Mutating a minibinder against a chromo domain protein

The target was a chromo domain-containing protein from Planctomycetaceae: MENELAMPAKRKKLASGAKVRLKAGSTIPEVPPVNADQWTGVVIEAKGRGDALQYIVEWDEETEQRMPADFIKACEETGLFYKMACLPHQDVEACE

The starting design was a helical minibinder of 87 residues: QLAGYSPEERRRLYFAVEFYAQYLQRHKEEIGRENAIREFSEFLEGDGIRAALPASTRERLRQAMIRNGPTPEARAEIRAILEEAQQ

Folding the sequences together gives this model.
């Protein structure tokens, strides 16, 4: 029995300039733990294919204003660039 | 679309190049030097990056990664190249 529910219509690859939102429950890889629910940004570029498809996303100014100061400080102390992230396609959705 | 990039959009793409170089450096143990060079070269040929940076600049960026691998030295050269391109 093939799982028809396991083959949902895959969303199209997002274009550069697309506005996106991090899906609820998703985490941002490699940065200190942070509640990133509903962070929004813009796709800068995509990489990979299929299940490996990822996006470089730049967070918007409103999202930056919501970042906890502790998170920003921890990123700076470890040399991480907190204004962008590399995110799997399945973790983001188009918005607006 | 390419011809319509604003100065802010171009600056954003420059940031993305620096970010990706940092990303490759942070993942160098998983990715390896040769793969990092290939990934960076492919990234530079994305439609957005090609619109923001002339071929000669992208070649200089590629050579910085080839010469140094995914290292702080590559990032420093990349930053210098991008700063010159912004002039």
């Amino acid at each position: 029995m093939e799982n028809e529910l396991a083959m949902p219509a895959k969303r199209k690859k997002l274009a550069s300039g697309a506005k996106v939102r991090l899906k609820a429950g998703s985490t941002i890889p490699e940065v200190p733990p942070v509640n990133a629910d509903q962070w929004t940004g813009v796709v800068i570029e995509a990489k990979g294919r299929g299940d490996a498809l990822q996006y470089i996303v730049e967070w918007d100014e409103e999202t930056e204003q919501r970042m906890p100061a502790d998170f920003i400080k921890a990123c700076e102390e470890t040399g991480l660039f907190y204004k962008m992230a590399c995110l799997p396609h399945q973790d983001v959705e188009a918005c607006e | 679309q390419l011809a319509g990039y604003s100065p802010e959009e171009r600056r954003r793409l420059y940031f993305a190049v620096e970010f990706y170089a940092q990303y490759l450096q942070r993942h160098k143990e998983e990715i390896g030097r040769e793969n990092a060079i290939r990934e960076f070269s492919e990234f530079l040929e994305g439609d957005g990056i090609r619109a923001a940076l002339p071929a000669s600049t992208r070649e200089r960026l590629r050579q910085a990664m080839i010469r140094n691998g995914p290292t702080p030295e590559a990032r420093a050269e990349i930053r210098a190249i991008l700063e010159e391109a912004q002039q």

The site centered on hydrophobic strand residues of the target, I44, I56, M84, A85 and C86, bordered by the charged E30, E45, K47 and E58 and a loop spanning G79 to F81. The binder's first helix laid F15, A16, F19, Y20 and Y23 across this surface, and its second helix added E39 and F43. All structures and effects on binding came from a computer model's assessment of the interface, not from measurement.

Mutations always refer to the binder. Each step was made on, and compared with, the best design so far, called the parent.

1. A16Q/Y23F changed two residues of the first helix, where A16 had packed against the target's M84 and Y23 against its C86. The pair scored below the parent and was dropped. The model could not place the binder reliably, so there were no new contacts to interpret, and neither mutation could be blamed alone.

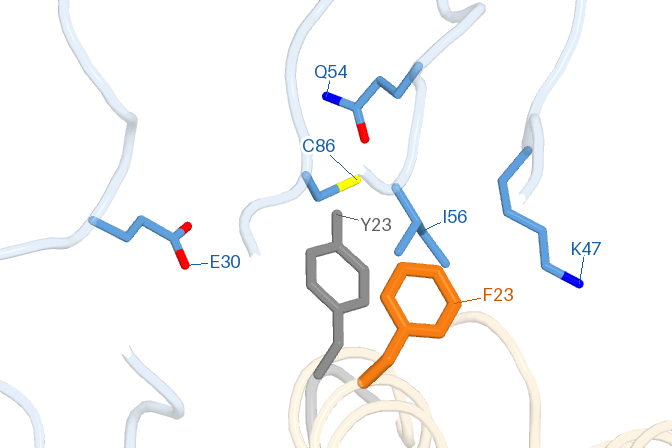
Y23F is shown with target E30, K47, Q54, I56 and C86; in close-ups the old side chain is gray, the new one orange and the target's residues blue. The close-ups each come from a single predicted structure, whose polar contacts are dashed; the text counts only contacts that most of the models share.

2. F43Y added a hydroxyl to a second-helix ring that rested on target E45 and I56. The calculation disfavored it, and the parent stayed. No dependable binding geometry emerged, though one possible cost was burying a polar group without a partner.

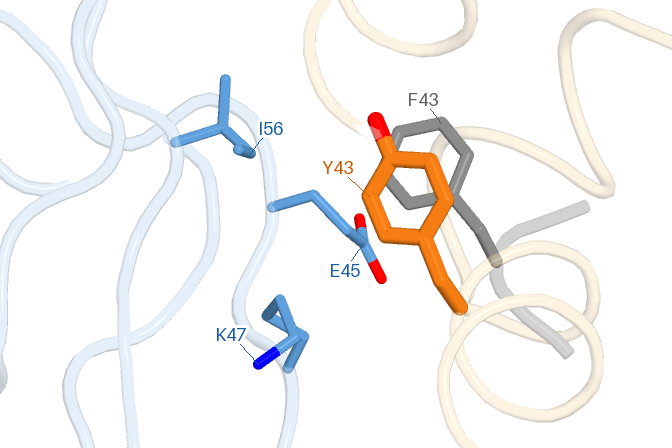
F43Y is shown with target E45, K47 and I56.

3. A16I put a branched side chain where a methyl group had met target M84. It was expected to reduce affinity and was discarded. The binder's placement was uncertain, but both replacements for A16 had been larger, suggesting that space there was tight.

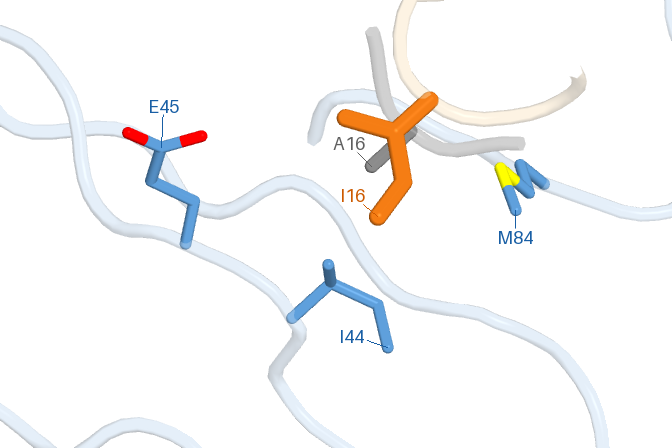
A16I appears beside target I44, E45 and M84.

4. Y23D exchanged the ring lying on target C86 for a short acid. This also scored below the parent, without a trustworthy model of the complex. Losing nonpolar surface and bringing negative charge toward target E30 were plausible but unconfirmed causes.

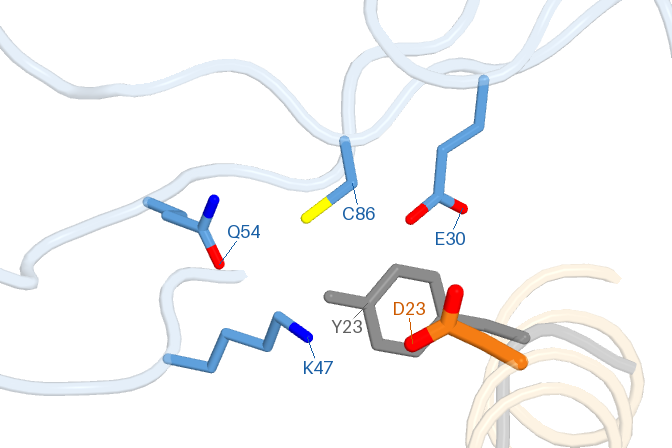
Y23D is shown with target E30, K47, Q54 and C86.

5. L13K replaced a first-helix leucine that only grazed target I44. It was expected to enhance affinity greatly, and this design became the parent. The lysine formed a salt bridge with target E45 and hydrogen bonds to target S16 and the I44 backbone. Elsewhere, binder F43 gained contact with target K47, while binder R26 lost its salt bridge to target E30. A long, positively charged donor apparently reached polar partners that leucine could not use.

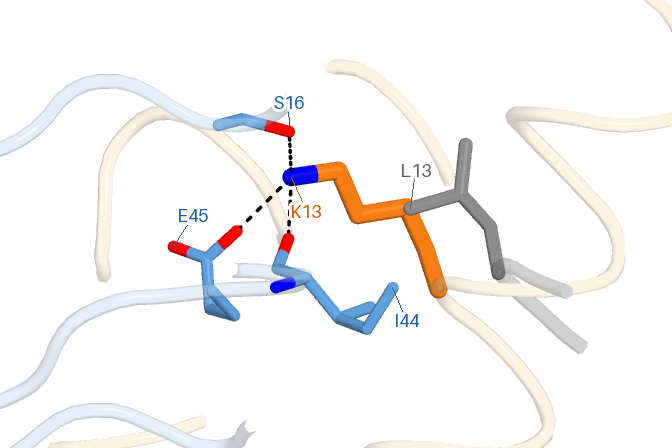
L13K appears with target S16, I44 and E45.

6. I49V shortened a third-helix side chain that leaned on target E45. Predicted affinity was essentially unchanged, so I49 stayed. Valine made the same contact, implying that the extra carbon mattered little.

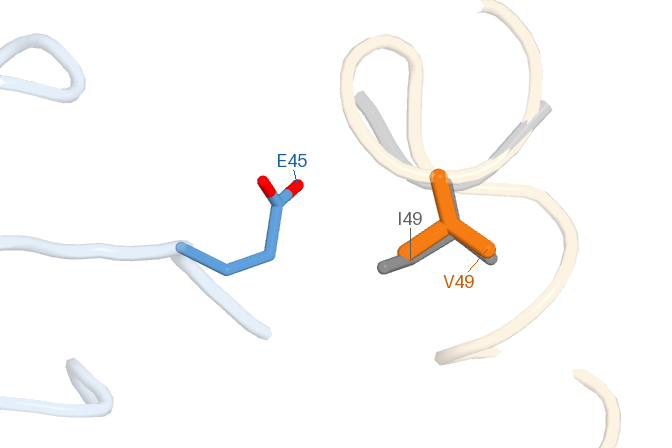
I49V is shown beside target E45.

7. E39R reversed the charge of a residue that packed against target K47 and formed a salt bridge with it. The calculation disfavored the change, and E39 was retained. Arginine found no lasting contact with the target, and an attraction to K47 had probably become a repulsion.

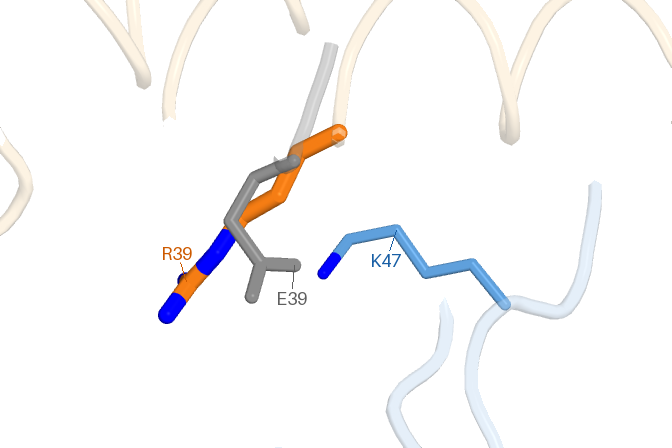
E39R is shown beside target K47.

8. Y23M/F43W altered two aromatic residues: Y23 had touched target E30 and C86, and F43 target E45, K47 and I56. The pair scored far below the parent. Methionine kept only C86. Tryptophan gained a hydrogen bond to the backbone of target A46 but lost K47, which also lost its salt bridge to binder E39. The bulkier ring may have disturbed that lysine, although thinner packing at position 23 could have mattered as much.

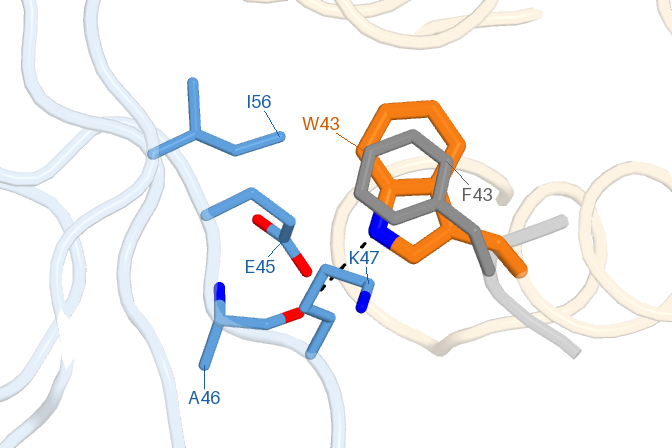
F43W appears with target E45, A46, K47 and I56.

9. K13R/E39A changed the lysine bonded to target S16, I44 and E45, along with the glutamate paired with target K47. The design scored about level with the parent and was not adopted. Arginine preserved the lysine's bonds and packed against I44, alanine made no stable contact, and binder F19 lost touch with target F81. Unless the mutations offset each other, the E39 salt bridge was dispensable, pointing to the added positive charge as the trouble in step 7.

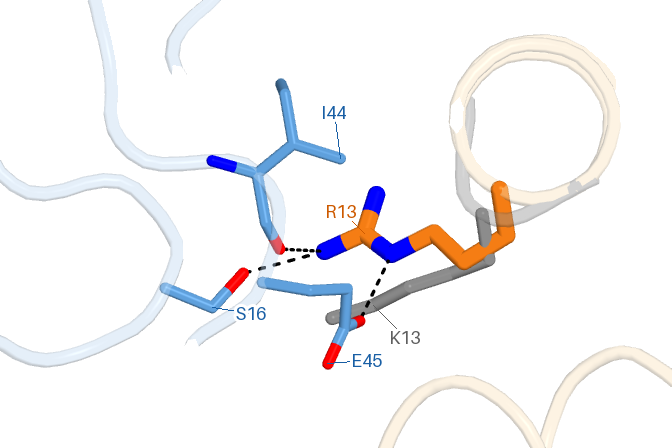
K13R is shown with target S16, I44 and E45.

10. F43I/D47E replaced the ring on target E45, K47 and I56 and lengthened a third-helix acid that had no consistent target contact. The calculation favored the pair, and both were carried forward. Isoleucine kept the ring's partners, the new glutamate just brushed E45, and binder F19 again lost target F81. A compact hydrophobic residue may have fitted position 43 better, but neither mutation was tested alone.

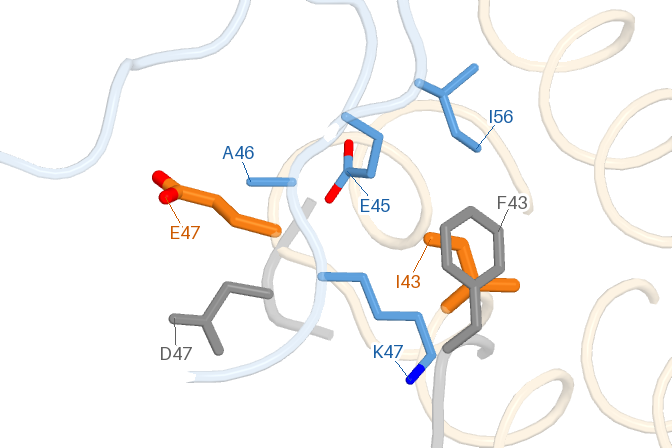
F43I/D47E appears with target E45, A46, K47 and I56.

11. F15R/E47D replaced a first-helix ring that sat on target M84 and restored aspartate where glutamate had brushed target E45. This design scored above the parent and succeeded it. Arginine packed against both F81 and M84 of the target, aspartate still skimmed E45, and binder K13 lost its salt bridge to E45. Arginine's long side chain can serve as a packing surface, which may have helped, though its effect was not separated from the reversion.

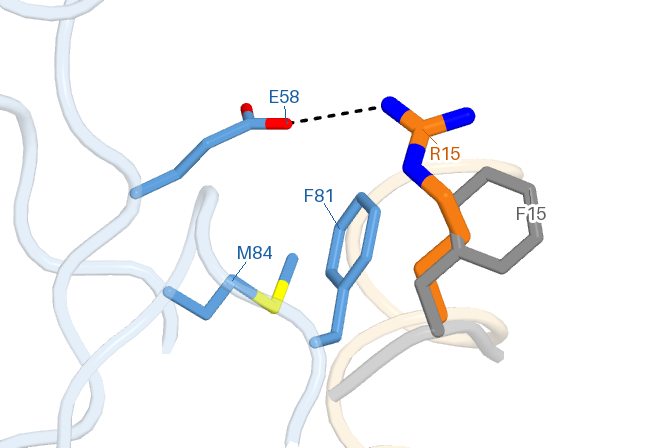
F15R is shown with target E58, F81 and M84.

12. Y20H put a smaller, more polar ring where tyrosine lay against target K47 and I56. It was expected to reduce affinity and was set aside. Histidine kept both contacts and added a hydrogen bond to K47, but that lysine lost its packing with binder E39 and its salt bridge with binder E42. Binder F19 also left target C86. The new bond seemingly could not repay these losses.

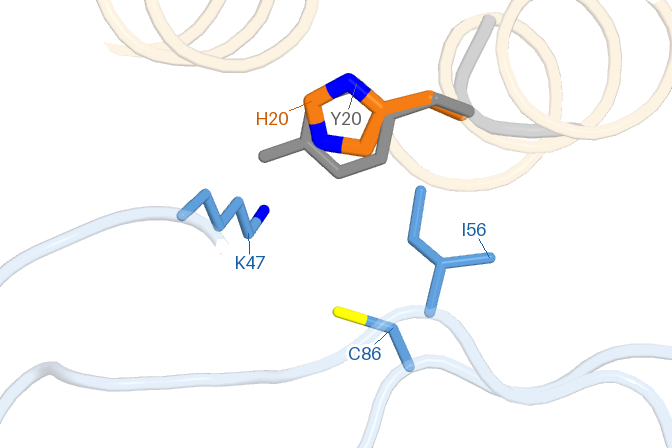
Y20H appears with target K47, I56 and C86.

13. Q22F/G46Q changed a first-helix glutamine that touched target L80 and hydrogen-bonded to the F81 backbone, plus a loop glycine that scarcely met target E45. The calculation strongly disfavored the pair. Phenylalanine lay on target G79 and L80 but could not make the hydrogen bond. The new glutamine packed against E45, which regained binder K13 but lost its contact with binder I43 and its bond to the binder's G48 backbone. Lost hydrogen bonding at either site could have been responsible.

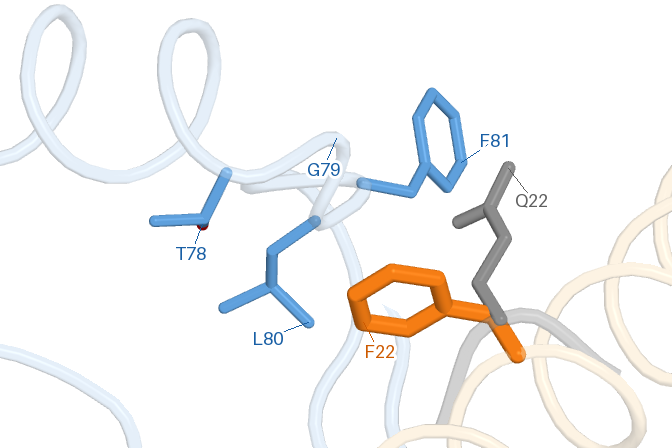
Q22F is shown with target T78, G79, L80 and F81.

14. R12N/K13I removed two positive charges from the first helix. R12 had packed against target I44 and formed a salt bridge with E58, while K13 had bonded to target S16 and the I44 backbone. The result scored below the parent. Asparagine managed a hydrogen bond to E58, isoleucine hardly reached I44, and target L80 traded binder R26 for F19. Weaker polar anchoring was the likely cause, with each mutation's share unknown.

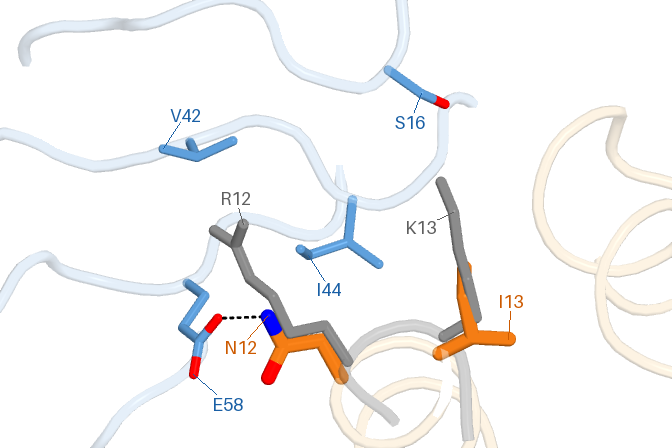
R12N/K13I appears with target S16, V42, I44 and E58.

15. R15E/A21F reversed the charge lying on target F81 and M84 and enlarged a first-helix alanine with no regular target contact. Expected affinity hardly moved, and the parent was kept. Glutamate sat near the like-charged target E58, and phenylalanine found no partner. Binder A16 lost target M84, and binder H27 and G48 lost hydrogen bonds. Perhaps in compensation, binder K13 regained its salt bridge with target E45 and binder R75 engaged target G79.

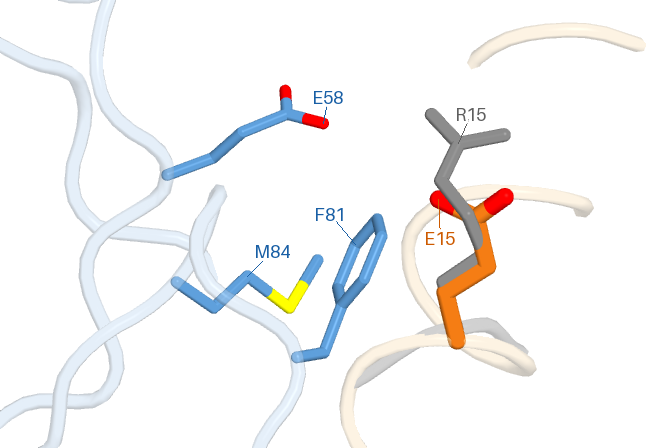
R15E is shown with target E58, F81 and M84.

16. K13L/Q22Y replaced two side chains that donated hydrogen bonds to the target backbone, at I44 and F81 respectively. The pair was expected to reduce affinity sharply and was dropped. Leucine merely packed against target I44 and tyrosine against target G79, while binder R26 lost its hold on target E30 and L80. As in steps 13 and 14, packing seemed a poor substitute for these bonds.

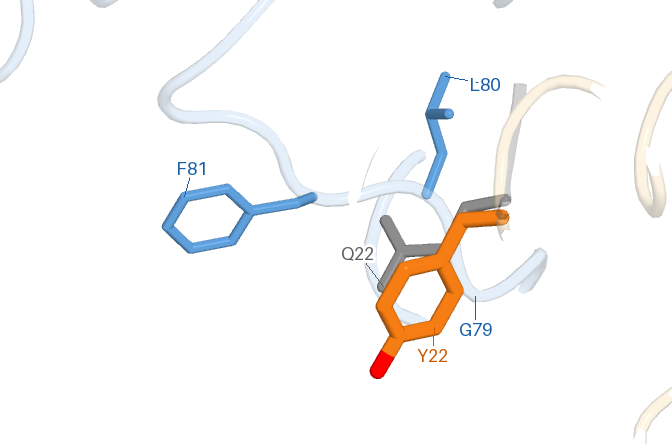
Q22Y appears with target G79, L80 and F81.

17. F19V/I43N shrank the central ring that covered target I56, M84, A85 and C86, and put an amide where isoleucine had met target E45, K47 and I56. The design scored far below the parent. Valine picked up target F81 and asparagine bonded to K47, but neither reached I56. The binder shifted, gaining polar contacts elsewhere while its K13 lost the bonds to target S16 and I44. Uncovering the hydrophobic center probably outweighed those gains.

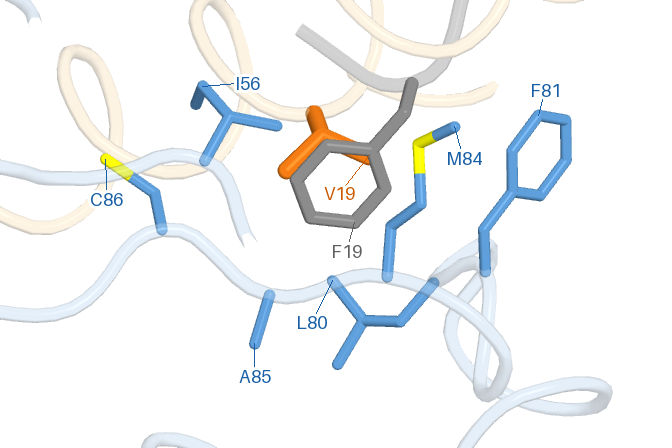
F19V is shown with target I56, L80, F81, M84, A85 and C86.

18. R12W/R15Q replaced the arginine on target I44 and E58 and the arginine on target F81 and M84. The calculation disfavored the pair, leaving the parent in place. Tryptophan kept its packing but offered E58 a hydrogen bond instead of a salt bridge. Glutamine touched only M84, binder A16 lost that residue, and binder R26 gained target T78. Since position 15 had tolerated glutamate in step 15, the missing charge at 12 was the likelier, though unproven, cause.

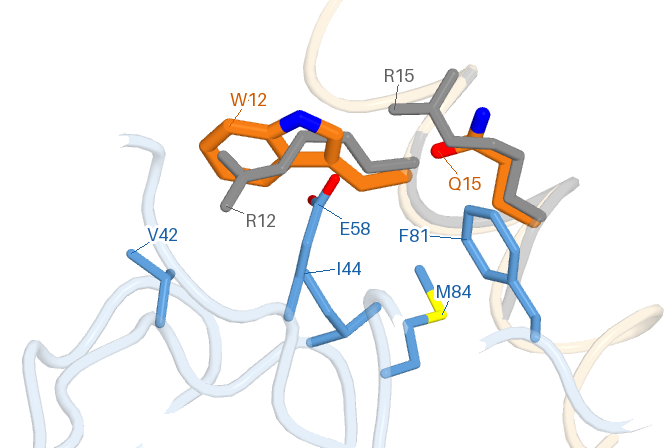
R12W/R15Q appears with target V42, I44, E58, F81 and M84.

The best design came from step 11, carried L13K/F15R/F43I, and scored far above the start with a confidently predicted interface: QLAGYSPEERRRKYRAVEFYAQYLQRHKEEIGRENAIREFSEILEGDGIRAALPASTRERLRQAMIRNGPTPEARAEIRAILEEAQQ

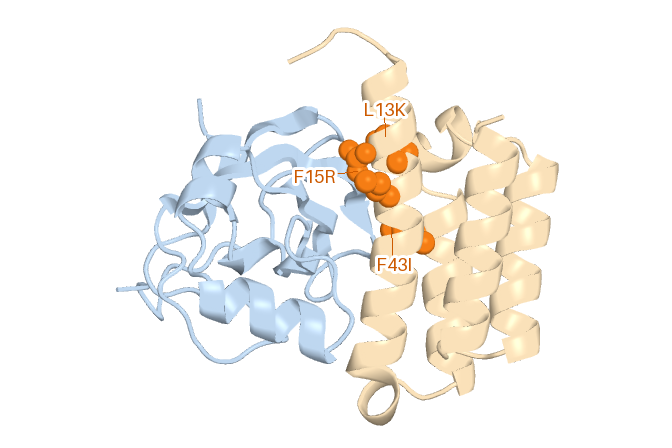
The final complex is shown with the target pale blue, the binder pale orange and the side chains that differ from the start as orange spheres.

For this target, the predictions favored a closely fitted hydrophobic center: a small residue at binder position 16, aromatic rings at 19, 20 and 23, and a compact nonpolar residue at 43, together covering target I44, I56 and M84 to C86. Around it, the clearest preference was for a long, positive hydrogen-bond donor at 13, reaching target S16 and the I44 backbone. Paired mutations suggested, less firmly, arginine at 12 facing target E58 and glutamine at 22 bonding to the backbone of the target's loop. Positions 15, 21, 47 and 49 appeared more forgiving.

The calculation disfavored added bulk at 16, histidine at 20, aspartate at 23, and a positive charge at 39 opposite target K47. Designs with aromatic rings at 22, or with larger or more polar residues at 43, also scored below their parents. New hydrogen bonds did not rescue predicted affinity when the surrounding packing was lost.